# Editing an antibody Fv against an antitoxin VbhA domain-containing protein

The Micrococcales target: MTGNSQQPAADVAARRRIVEEAVHSSELEGLAVSSETLQDAEEYINGEIDAHELVTRTRARHGLD

The starting Fv, with heavy (HC) and light (LC) chains each numbered sequentially: VH: QVQLVQSGAEVKKPGSSVKVSCKASGGSITSQLISWVRQAPGQGLEWMGWIVLLFGKTNYAQKFQGRVIITADESSNTAYMELNSLKSEDTAVYYCAKRKNYSRSSSSDSPSSTLDIWGQGTMVTVSS VL: DIVLTQTPLSLPVSLGDQASISCRSSQSLLQSNGNTNLHWYLQKPGQSPKLLIYKVSNRFSGVPDRFSGSGSGTDFTLKISRVEAEDLGVYFCSQSDSLGIYTFGAGTKLELK

Computed backbone of the complex, before any changes:
């Protein structure tokens, strides 16, 4: 599934809230969210990738620990 | 209001694996952290690990490292806990749990790291 | 991991009694940001645990004011001013640390004598 179609403003706002909450949840547990992850999250917010692709990118980055 | 509904009870043989599901209804858990906690019969609570669903990031208690795998399926609003190489001492009720949803509230007085929404529990019995 | 030691492990009471449960941690729970992530749960027979008190002394929504929490550093207390039948069950303290590791006390069973 591609995310290159126009993303309605309400959907963008909803995705931004989801990302903000996930970052907050991570920070409450002592996790720093990398700038690379935030860049990927911006693509998710804008509809360029879906949540599955965001998780895939993030796990690949952290799974190399 | 979010509810966590877990898969049904399981009876397993030693050496096998179990995978317990935790599906949310009444709201998305994609942005959430889901913890797994177990309780052997007549015993206390034992934290196993958590996952932050959107980022796929996990953290495991040292006791379970190497035997537990916590995953999520974002599209089905479901988290999973798989425990491998089962032994009789793994007989327990397994819970998923999360903190209440929370954004844009005052951070200084907000509950943090609380588990205030719990699934109903899944009994896993390991016997020959 | 931070160890939480609860005392007593069993607390027999009569209805209407005051009850006091101790939770002591193996190291200070005061974080550099001023937070203390010490929480209390009640588990009634056959039920999932329920949050009662968060961050030492804050009652969760719907929790009666006969429940109060106090303490700091390594020494924490849950008090019930007048025990009612619905308060019977097992009480757990919990904490989470800056590495995202959770631990629980062994529990205190509040039961009728």
């Amino acid at each position: 599934m591609t995310g290159n179609s126009q993303q309605p403003a309400a959907d963008v706002a909803a995705r931004r809230r989801i990302v903000e909450e996930a970052v907050h949840s991570s920070e409450l547990e002592g996790l720093a969210v990398s700038s690379e992850t935030l860049q990927d999250a911006e693509e998710y917010i804008n509809g360029e990738i879906d949540a599955h692709e965001l998780v895939t990118r993030t796990r690949a980055r952290h799974g190399l620990d | 209001q979010v509810q966590l509904v877990q898969s049904g009870a399981e009876v397993k043989k030693p050496g096998s694996s179990v995978k317990v599901s935790c599906k949310a209804s009444g709201g998305s858990i994609t942005s959430q952290l889901i913890s797994w906690v177990r309780q052997a019969p007549g015993q206390g609570l034992e934290w196993m690990g958590w996952i932050v669903l959107l980022f796929g990031k996990t953290n495991y208690a040292q006791k379970f490292q190497g035997r537990v795998i916590i995953t999520a399926d974002e599209s089905s609003n479901t988290a999973y806990m798989e425990l491998n190489s089962l032994k009789s001492e793994d007989t327990a009720v397994y819970y998923c749990a999360k903190r209440k949803n929370y954004s844009r509230s005052s951070s200084s007085d907000s509950p943090s790291s609380t588990l205030d929404i719990w699934g109903q529990g899944t009994m896993v019995t390991v016997s020959s | 991991d931070i160890v939480l030691t609860q005392t007593p492990l069993s607390l027999p009471v009569s209805l209407g009694d005051q009850a006091s449960i101790s939770c002591r941690s193996s190291q200070s729970l005061l974080q550099s940001n001023g937070n203390t992530n010490l929480h209390w749960y009640l588990q009634k027979p056959g039920q999932s645990p329920k949050l009662l008190i968060y961050k030492v002394s804050n009652r969760f929504s719907g929790v009666p004011d006969r429940f109060s929490g106090s303490g700091s550093g390594t020494d924490f207390t849950l008090k019930i001013s007048r025990v009612e039948a619905e308060d019977l069950g097992v009480y757990f303290c919990s904490q989470s640390d800056s590495l995202g590791i959770y631990t629980f006390g062994a529990g205190t069973k509040l039961e009728l004598k």

All structures and effects on binding here are a model's predictions, not measurements.

## Round 1: HC glycine 56 to tyrosine, LC glycine 100 to phenylalanine

Both glycines made backbone hydrogen bonds, HC Gly56 to target Arg59 and LC Gly100 to target Glu29. Placed in the starting design, the pair seemed highly unfavorable to predicted binding. The model found no reliable placement for the Fv, perhaps because one or both sites lacked room for a ring. The starting design remained the current lead.

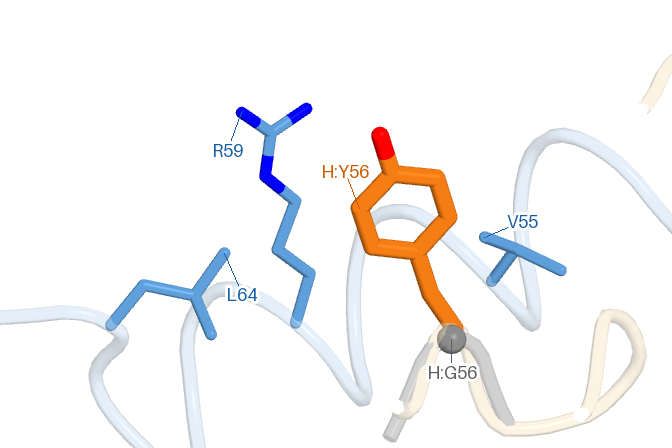
HC glycine 56 to tyrosine near target Val55, Arg59 and Leu64, with the old side chain gray, the new one orange and target residues blue. Dashes in these pictures mark polar contacts in a single prediction; the text counts only contacts that most of the models share.

## Round 2: HC lysine 57 to arginine

Lys57, in CDR-H2, rested against target Leu31. The edit's predicted effect on binding was a large improvement. Arginine kept Leu31, added target Thr58 and His62, and hydrogen-bonded to the histidine, probably helped by its longer reach. This variant became the current lead.

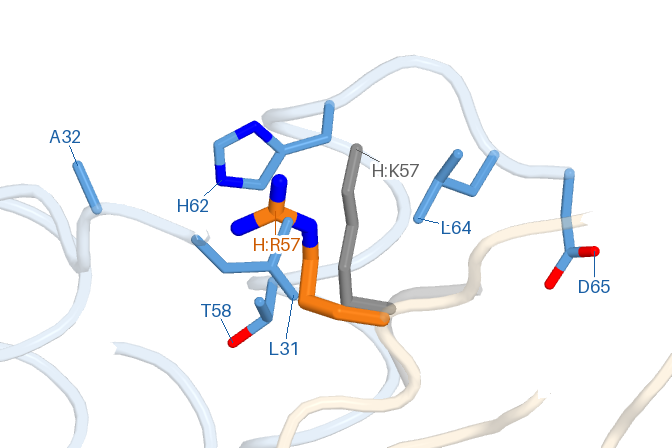
HC lysine 57 to arginine, with target Leu31, Thr58 and His62.

## Round 3: HC threonine 58 to leucine

HC Thr58 had no consistent contact with the target. The variant's predicted affinity was much lower than the current lead's. Leucine reached target Leu64, but HC Gly56 lost its bond to target Arg59 and HC Arg57 left target Thr58, suggesting a disturbed loop.

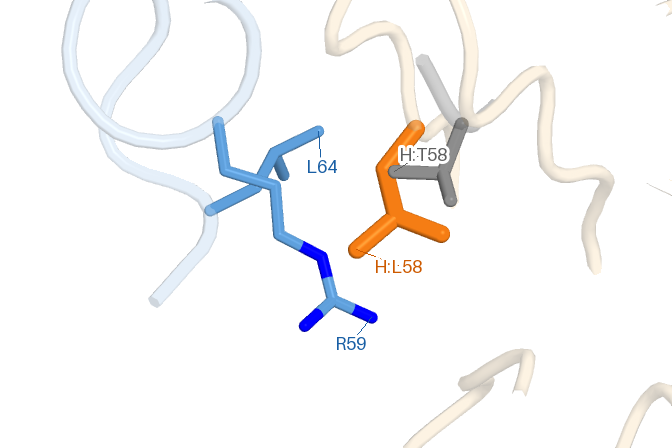
HC threonine 58 to leucine, with target Arg59 and Leu64.

## Round 4: HC arginine 57 to glutamine

Arg57 spanned target Leu31, Thr58 and His62. In the model, glutamine appeared unfavorable to binding. It retained the first two contacts but not His62, a plausible cost of its shorter side chain.

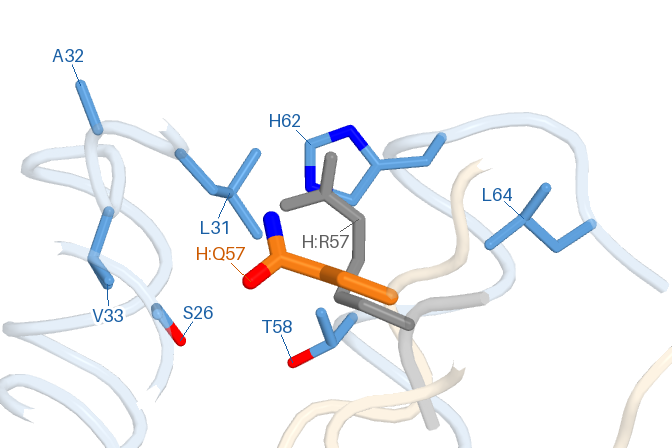
HC arginine 57 to glutamine, with target Leu31, Thr58 and His62.

## Round 5: HC arginine 57 to glutamate

This edit reversed the charge of the same bridging residue. Judged against the current lead, the computed effect was a large reduction in binding. Glutamate missed target His62 just as glutamine had, and its charge may have added a penalty beside hydrophobic Leu31.

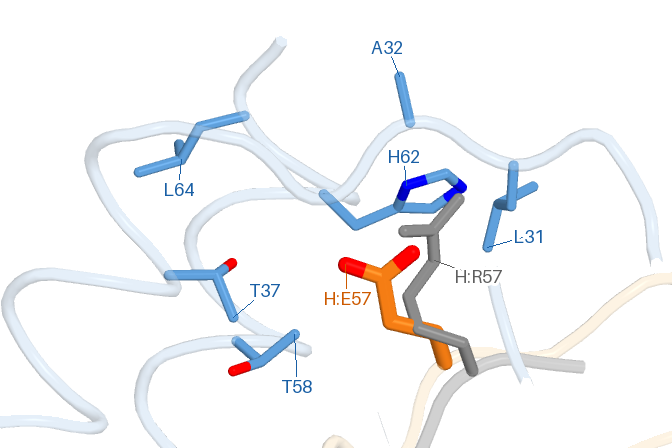
HC arginine 57 to glutamate, with target Leu31, Thr58 and His62.

## Round 6: HC phenylalanine 55 to tyrosine

Phe55 nestled among target Ala22, Val23, Thr37 and Thr58. Predicted affinity fell sharply. Tyrosine hydrogen-bonded to the Val23 backbone, but the Fv shifted and HC Ser31 lost target Ile18, Glu21 and Ala22. The pocket apparently could not take a hydroxyl without rearrangement.

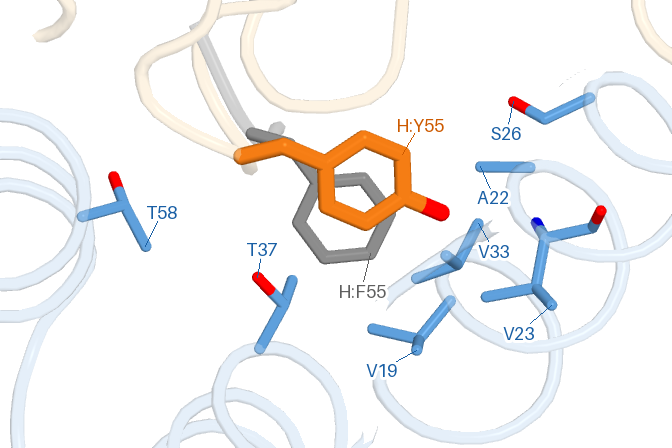
HC phenylalanine 55 to tyrosine, with target Ala22, Val23, Thr37 and Thr58.

## Round 7: HC serine 113 to arginine

Ser113, in CDR-H3, hydrogen-bonded to target Glu29. The edit seemed favorable to modelled binding. Arginine lay against Glu29 and bonded to the backbone of target Leu28. Positive charge beside the glutamate probably outweighed losses elsewhere, including LC Gly100's backbone bond. The current lead now carried HC Arg57 and Arg113.

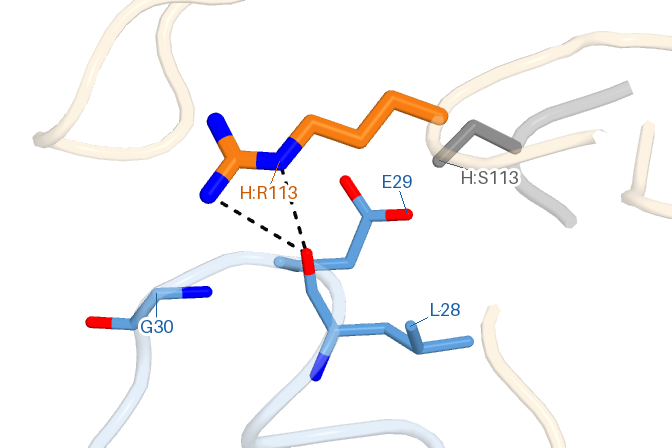
HC serine 113 to arginine, with target Leu28, Glu29 and Gly30.

## Round 8: HC phenylalanine 55 to valine, LC leucine 99 to isoleucine

HC Phe55 filled its pocket, here also touching target Val33 and Leu54, while LC Leu99 grazed target Glu29. The predicted effect was a steep reduction in binding. Valine reached only target Ala22, and isoleucine stayed marginal. An underfilled pocket was the likelier cause, although neither edit was tested alone.

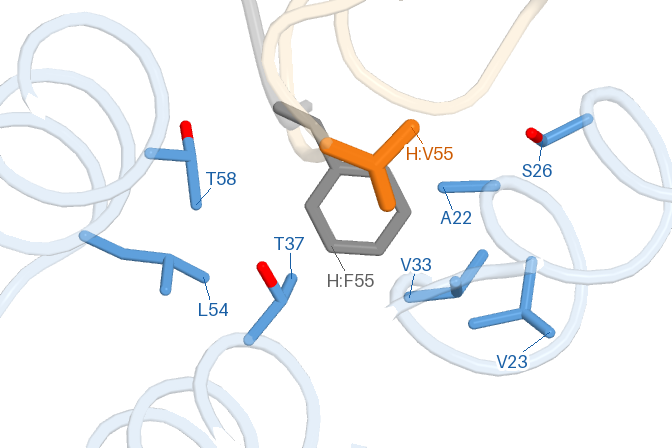
HC phenylalanine 55 to valine, with target Ala22, Val23, Val33, Thr37, Leu54 and Thr58.

## Round 9: HC valine 52 to threonine, HC leucine 54 to isoleucine

HC Val52 only brushed the target, whereas HC Leu54 sat among target Ile18, Val19, Ala22, Tyr44 and Leu54. The variant's expected affinity was far below the current lead's. The Fv moved, threonine remained peripheral, and isoleucine kept only Leu54 of those five, adding a backbone bond to target Thr58. Branching nearer the backbone may have spoiled the fit, though threonine could also have contributed.

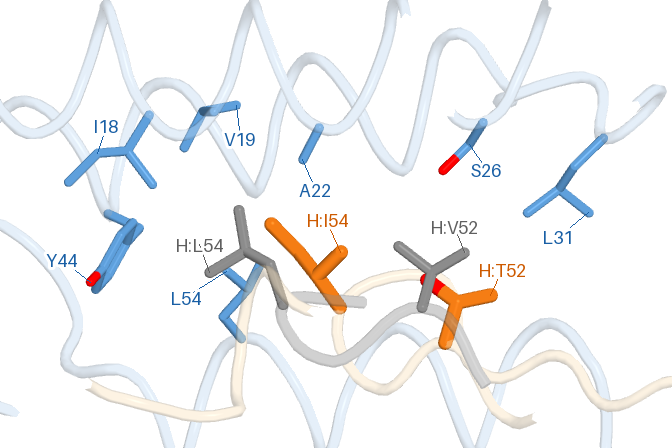
HC leucine 54 to isoleucine and valine 52 to threonine, with target Ile18, Val19, Ala22, Tyr44 and Leu54.

## Round 10: HC tryptophan 50 to histidine

Trp50 leaned on target Glu29 and Leu31. The edit appeared inconsequential for predicted binding and was not kept. Histidine scarcely reached either residue, so the large ring's packing seemed dispensable, or was offset by a new bond from HC Arg57 to the backbone of target Ala32.

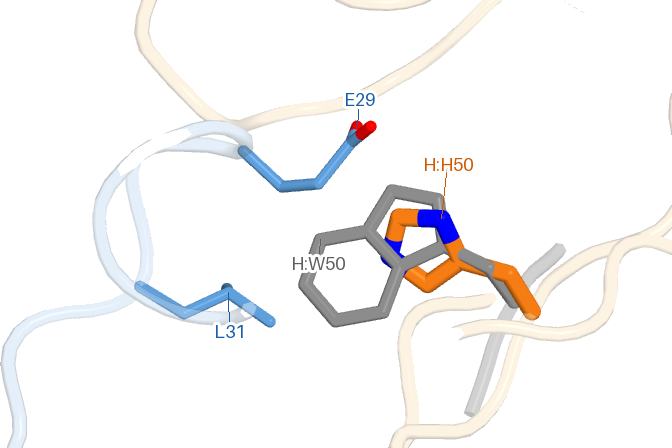
HC tryptophan 50 to histidine, with target Glu29 and Leu31.

## Round 11: LC tyrosine 102 to lysine

LC Tyr102, in CDR-L3, packed against and hydrogen-bonded to target Glu29. The computed effect on binding was essentially neutral. Lysine formed a salt bridge with Glu29, apparently an even exchange, and the current lead kept tyrosine.

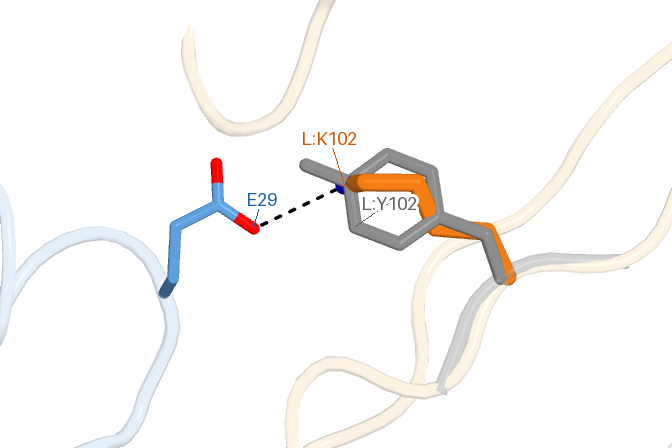
LC tyrosine 102 to lysine, with target Glu29.

## Round 12: LC glycine 100 to alanine

In the current lead, LC Gly100 only skimmed target Glu29. The variant's predicted affinity was much lower. Alanine made little contact itself, while HC Trp50 left Glu29 and HC Arg57 lost target Thr58 and its bond to His62. Even a methyl group may have crowded the site or altered the loop, which would also fit round 1.

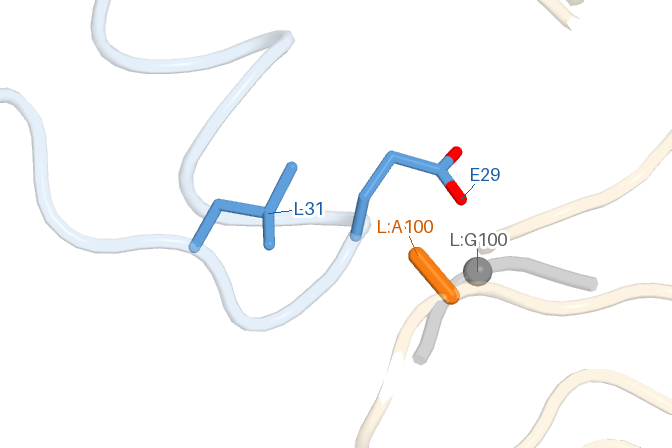
LC glycine 100 to alanine, with target Glu29 and Leu31.

## Round 13: HC arginine 57 to lysine

This edit restored the original residue where arginine touched target Leu31, Thr58 and His62. It seemed strongly unfavorable to modelled binding. Lysine missed Thr58 and touched His62 without a hydrogen bond, so positive charge alone was apparently insufficient.

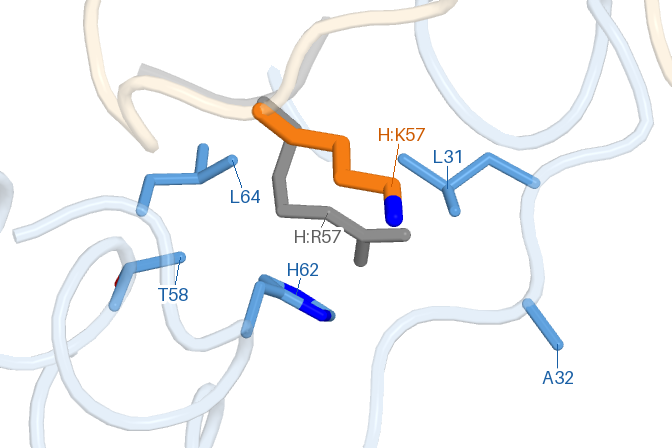
HC arginine 57 to lysine, with target Leu31, Thr58 and His62.

## Round 14: HC leucine 54 to serine

HC Leu54 occupied the hydrophobic patch around target Ile18, Val19 and Tyr44. The predicted effect was a severe reduction in binding. No dependable binding arrangement emerged, presumably because small, polar serine could not replace a nonpolar anchor.

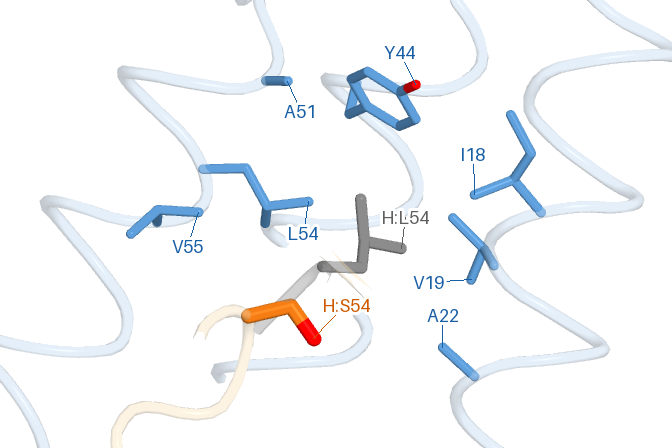
HC leucine 54 to serine, with target Ile18, Val19, Ala22, Tyr44 and Leu54.

## Round 15: HC phenylalanine 55 to tyrosine

The pocket residue of round 6 was edited again, now with HC Arg113 present. Expected affinity was far lower than the current lead's. Tyrosine again bonded to the target Val23 backbone but lost target Leu54 and Thr58, while neighboring HC Leu54 and Gly56 lost target Tyr44 and Arg59, respectively. The hydroxyl seemed to gain its bond at the loop's expense.

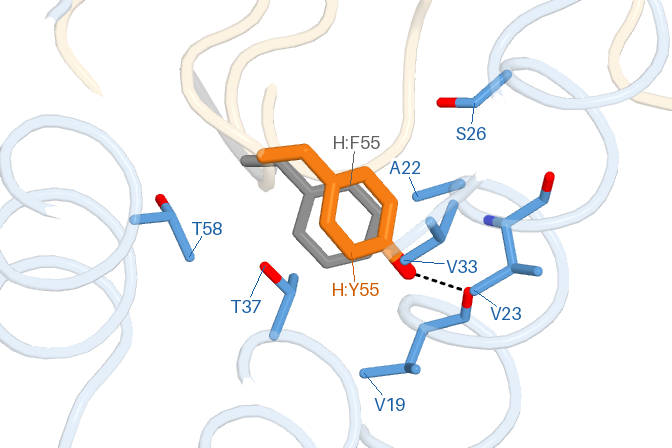
HC phenylalanine 55 to tyrosine, with target Ala22, Val23, Val33, Thr37 and Thr58.

## Round 16: HC arginine 57 to leucine, HC arginine 99 to valine

Arg57 bridged target Leu31, Thr58 and His62, and Arg99 lay against target Leu28. Together, the edits appeared favorable to predicted binding. Leucine kept all three contacts without a hydrogen bond, suggesting that covering this patch mattered more than charge. Valine hardly touched the target, but HC Arg113 gained packing on Leu28 and a salt bridge with Glu29. Neither edit could be credited alone, and both entered the current lead.

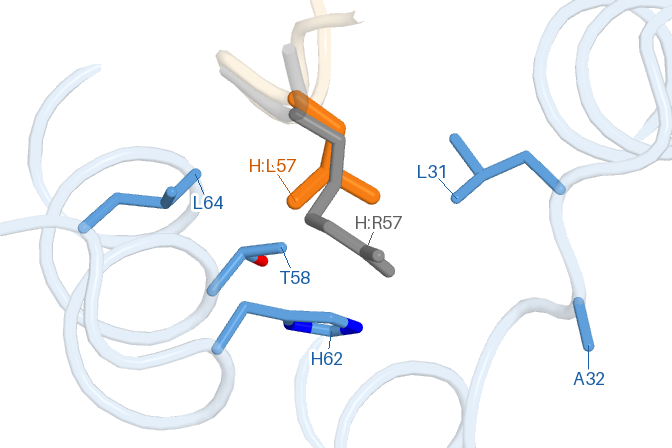
HC arginine 57 to leucine, with target Leu31, Thr58 and His62.

## Round 17: HC valine 99 to arginine, HC arginine 113 to aspartate

Val99 was marginal, whereas Arg113 gripped target Leu28 and Glu29. The computed effect was a large reduction in binding. Arg99 took over the salt bridge and engaged target Ser25 and Leu28, but Asp113 made almost no contact and LC Gly100 lost its backbone bond. An acid beside Glu29 may have cost more than the relocated arginine recovered.

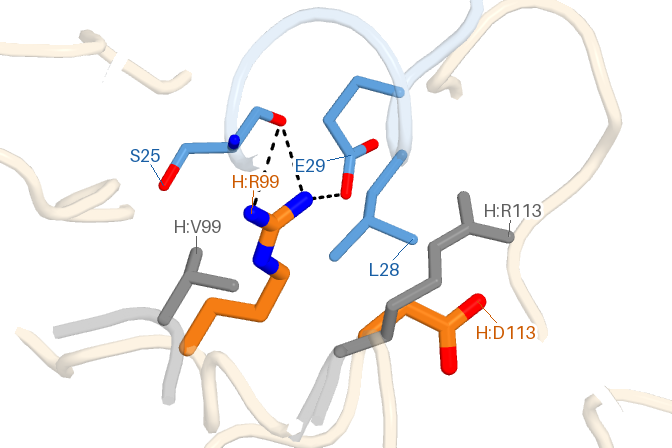
HC valine 99 to arginine and arginine 113 to aspartate, with target Ser25, Leu28 and Glu29.

## Round 18: HC arginine 113 to valine, LC tyrosine 102 to glutamine

Both original side chains held target Glu29, by a salt bridge and a hydrogen bond respectively. Predicted affinity dropped far below the current lead's. Valine only grazed Glu29, glutamine made no lasting contact, and LC Gly100's bond disappeared. Stripping the glutamate of several partners at once probably explained the loss.

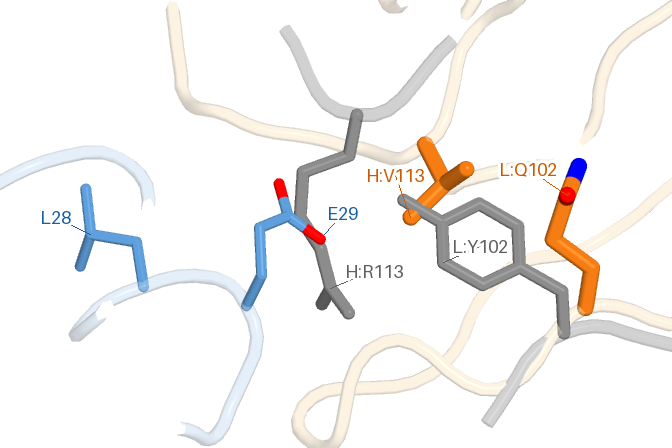
HC arginine 113 to valine and LC tyrosine 102 to glutamine, with target Leu28 and Glu29.

## The resulting design

The best design came from round 16 and differed from the start by HC Leu57, Val99 and Arg113. Its interface was modelled with confidence, and its predicted binding far exceeded the starting design's.

Its sequences: VH: QVQLVQSGAEVKKPGSSVKVSCKASGGSITSQLISWVRQAPGQGLEWMGWIVLLFGLTNYAQKFQGRVIITADESSNTAYMELNSLKSEDTAVYYCAKVKNYSRSSSSDSPSRTLDIWGQGTMVTVSS VL: DIVLTQTPLSLPVSLGDQASISCRSSQSLLQSNGNTNLHWYLQKPGQSPKLLIYKVSNRFSGVPDRFSGSGSGTDFTLKISRVEAEDLGVYFCSQSDSLGIYTFGAGTKLELK

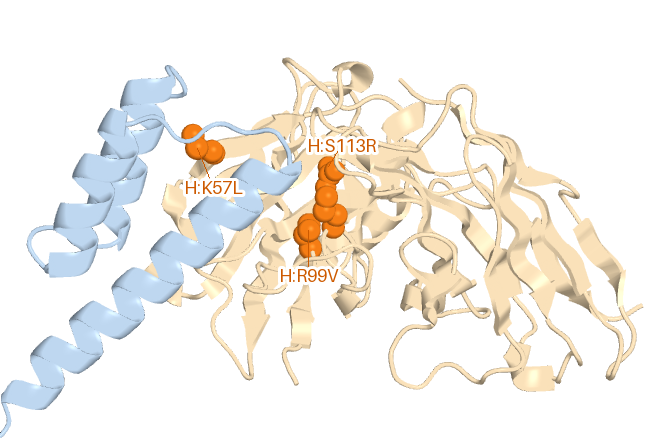
The whole final complex, with the target pale blue, the Fv pale orange and side chains that differ from the start as orange spheres.

## What this target wants from a binder

The predictions favored a closely fitted, hydrophobic CDR-H2: leucine at HC 54 against target Ile18, Val19 and Tyr44, and phenylalanine at HC 55 among target Ala22, Val23, Thr37 and Thr58. HC 57 did best covering target Leu31, Thr58 and His62 together, as arginine did, and as leucine did alongside HC Val99.

Around target Glu29, they favored arginine at HC 113 and a hydrogen-bonding or positive partner, tyrosine or lysine, at LC 102. HC 50 tolerated a smaller ring.

They disfavored smaller or more polar residues at HC 54 and 55, lysine, glutamine or glutamate at HC 57, leucine at HC 58, and paired edits that removed HC Arg113. Glycine was best left at LC 100 and, on weaker evidence, at HC 56. A new hydrogen bond or contact seldom paid when it displaced the packing around it.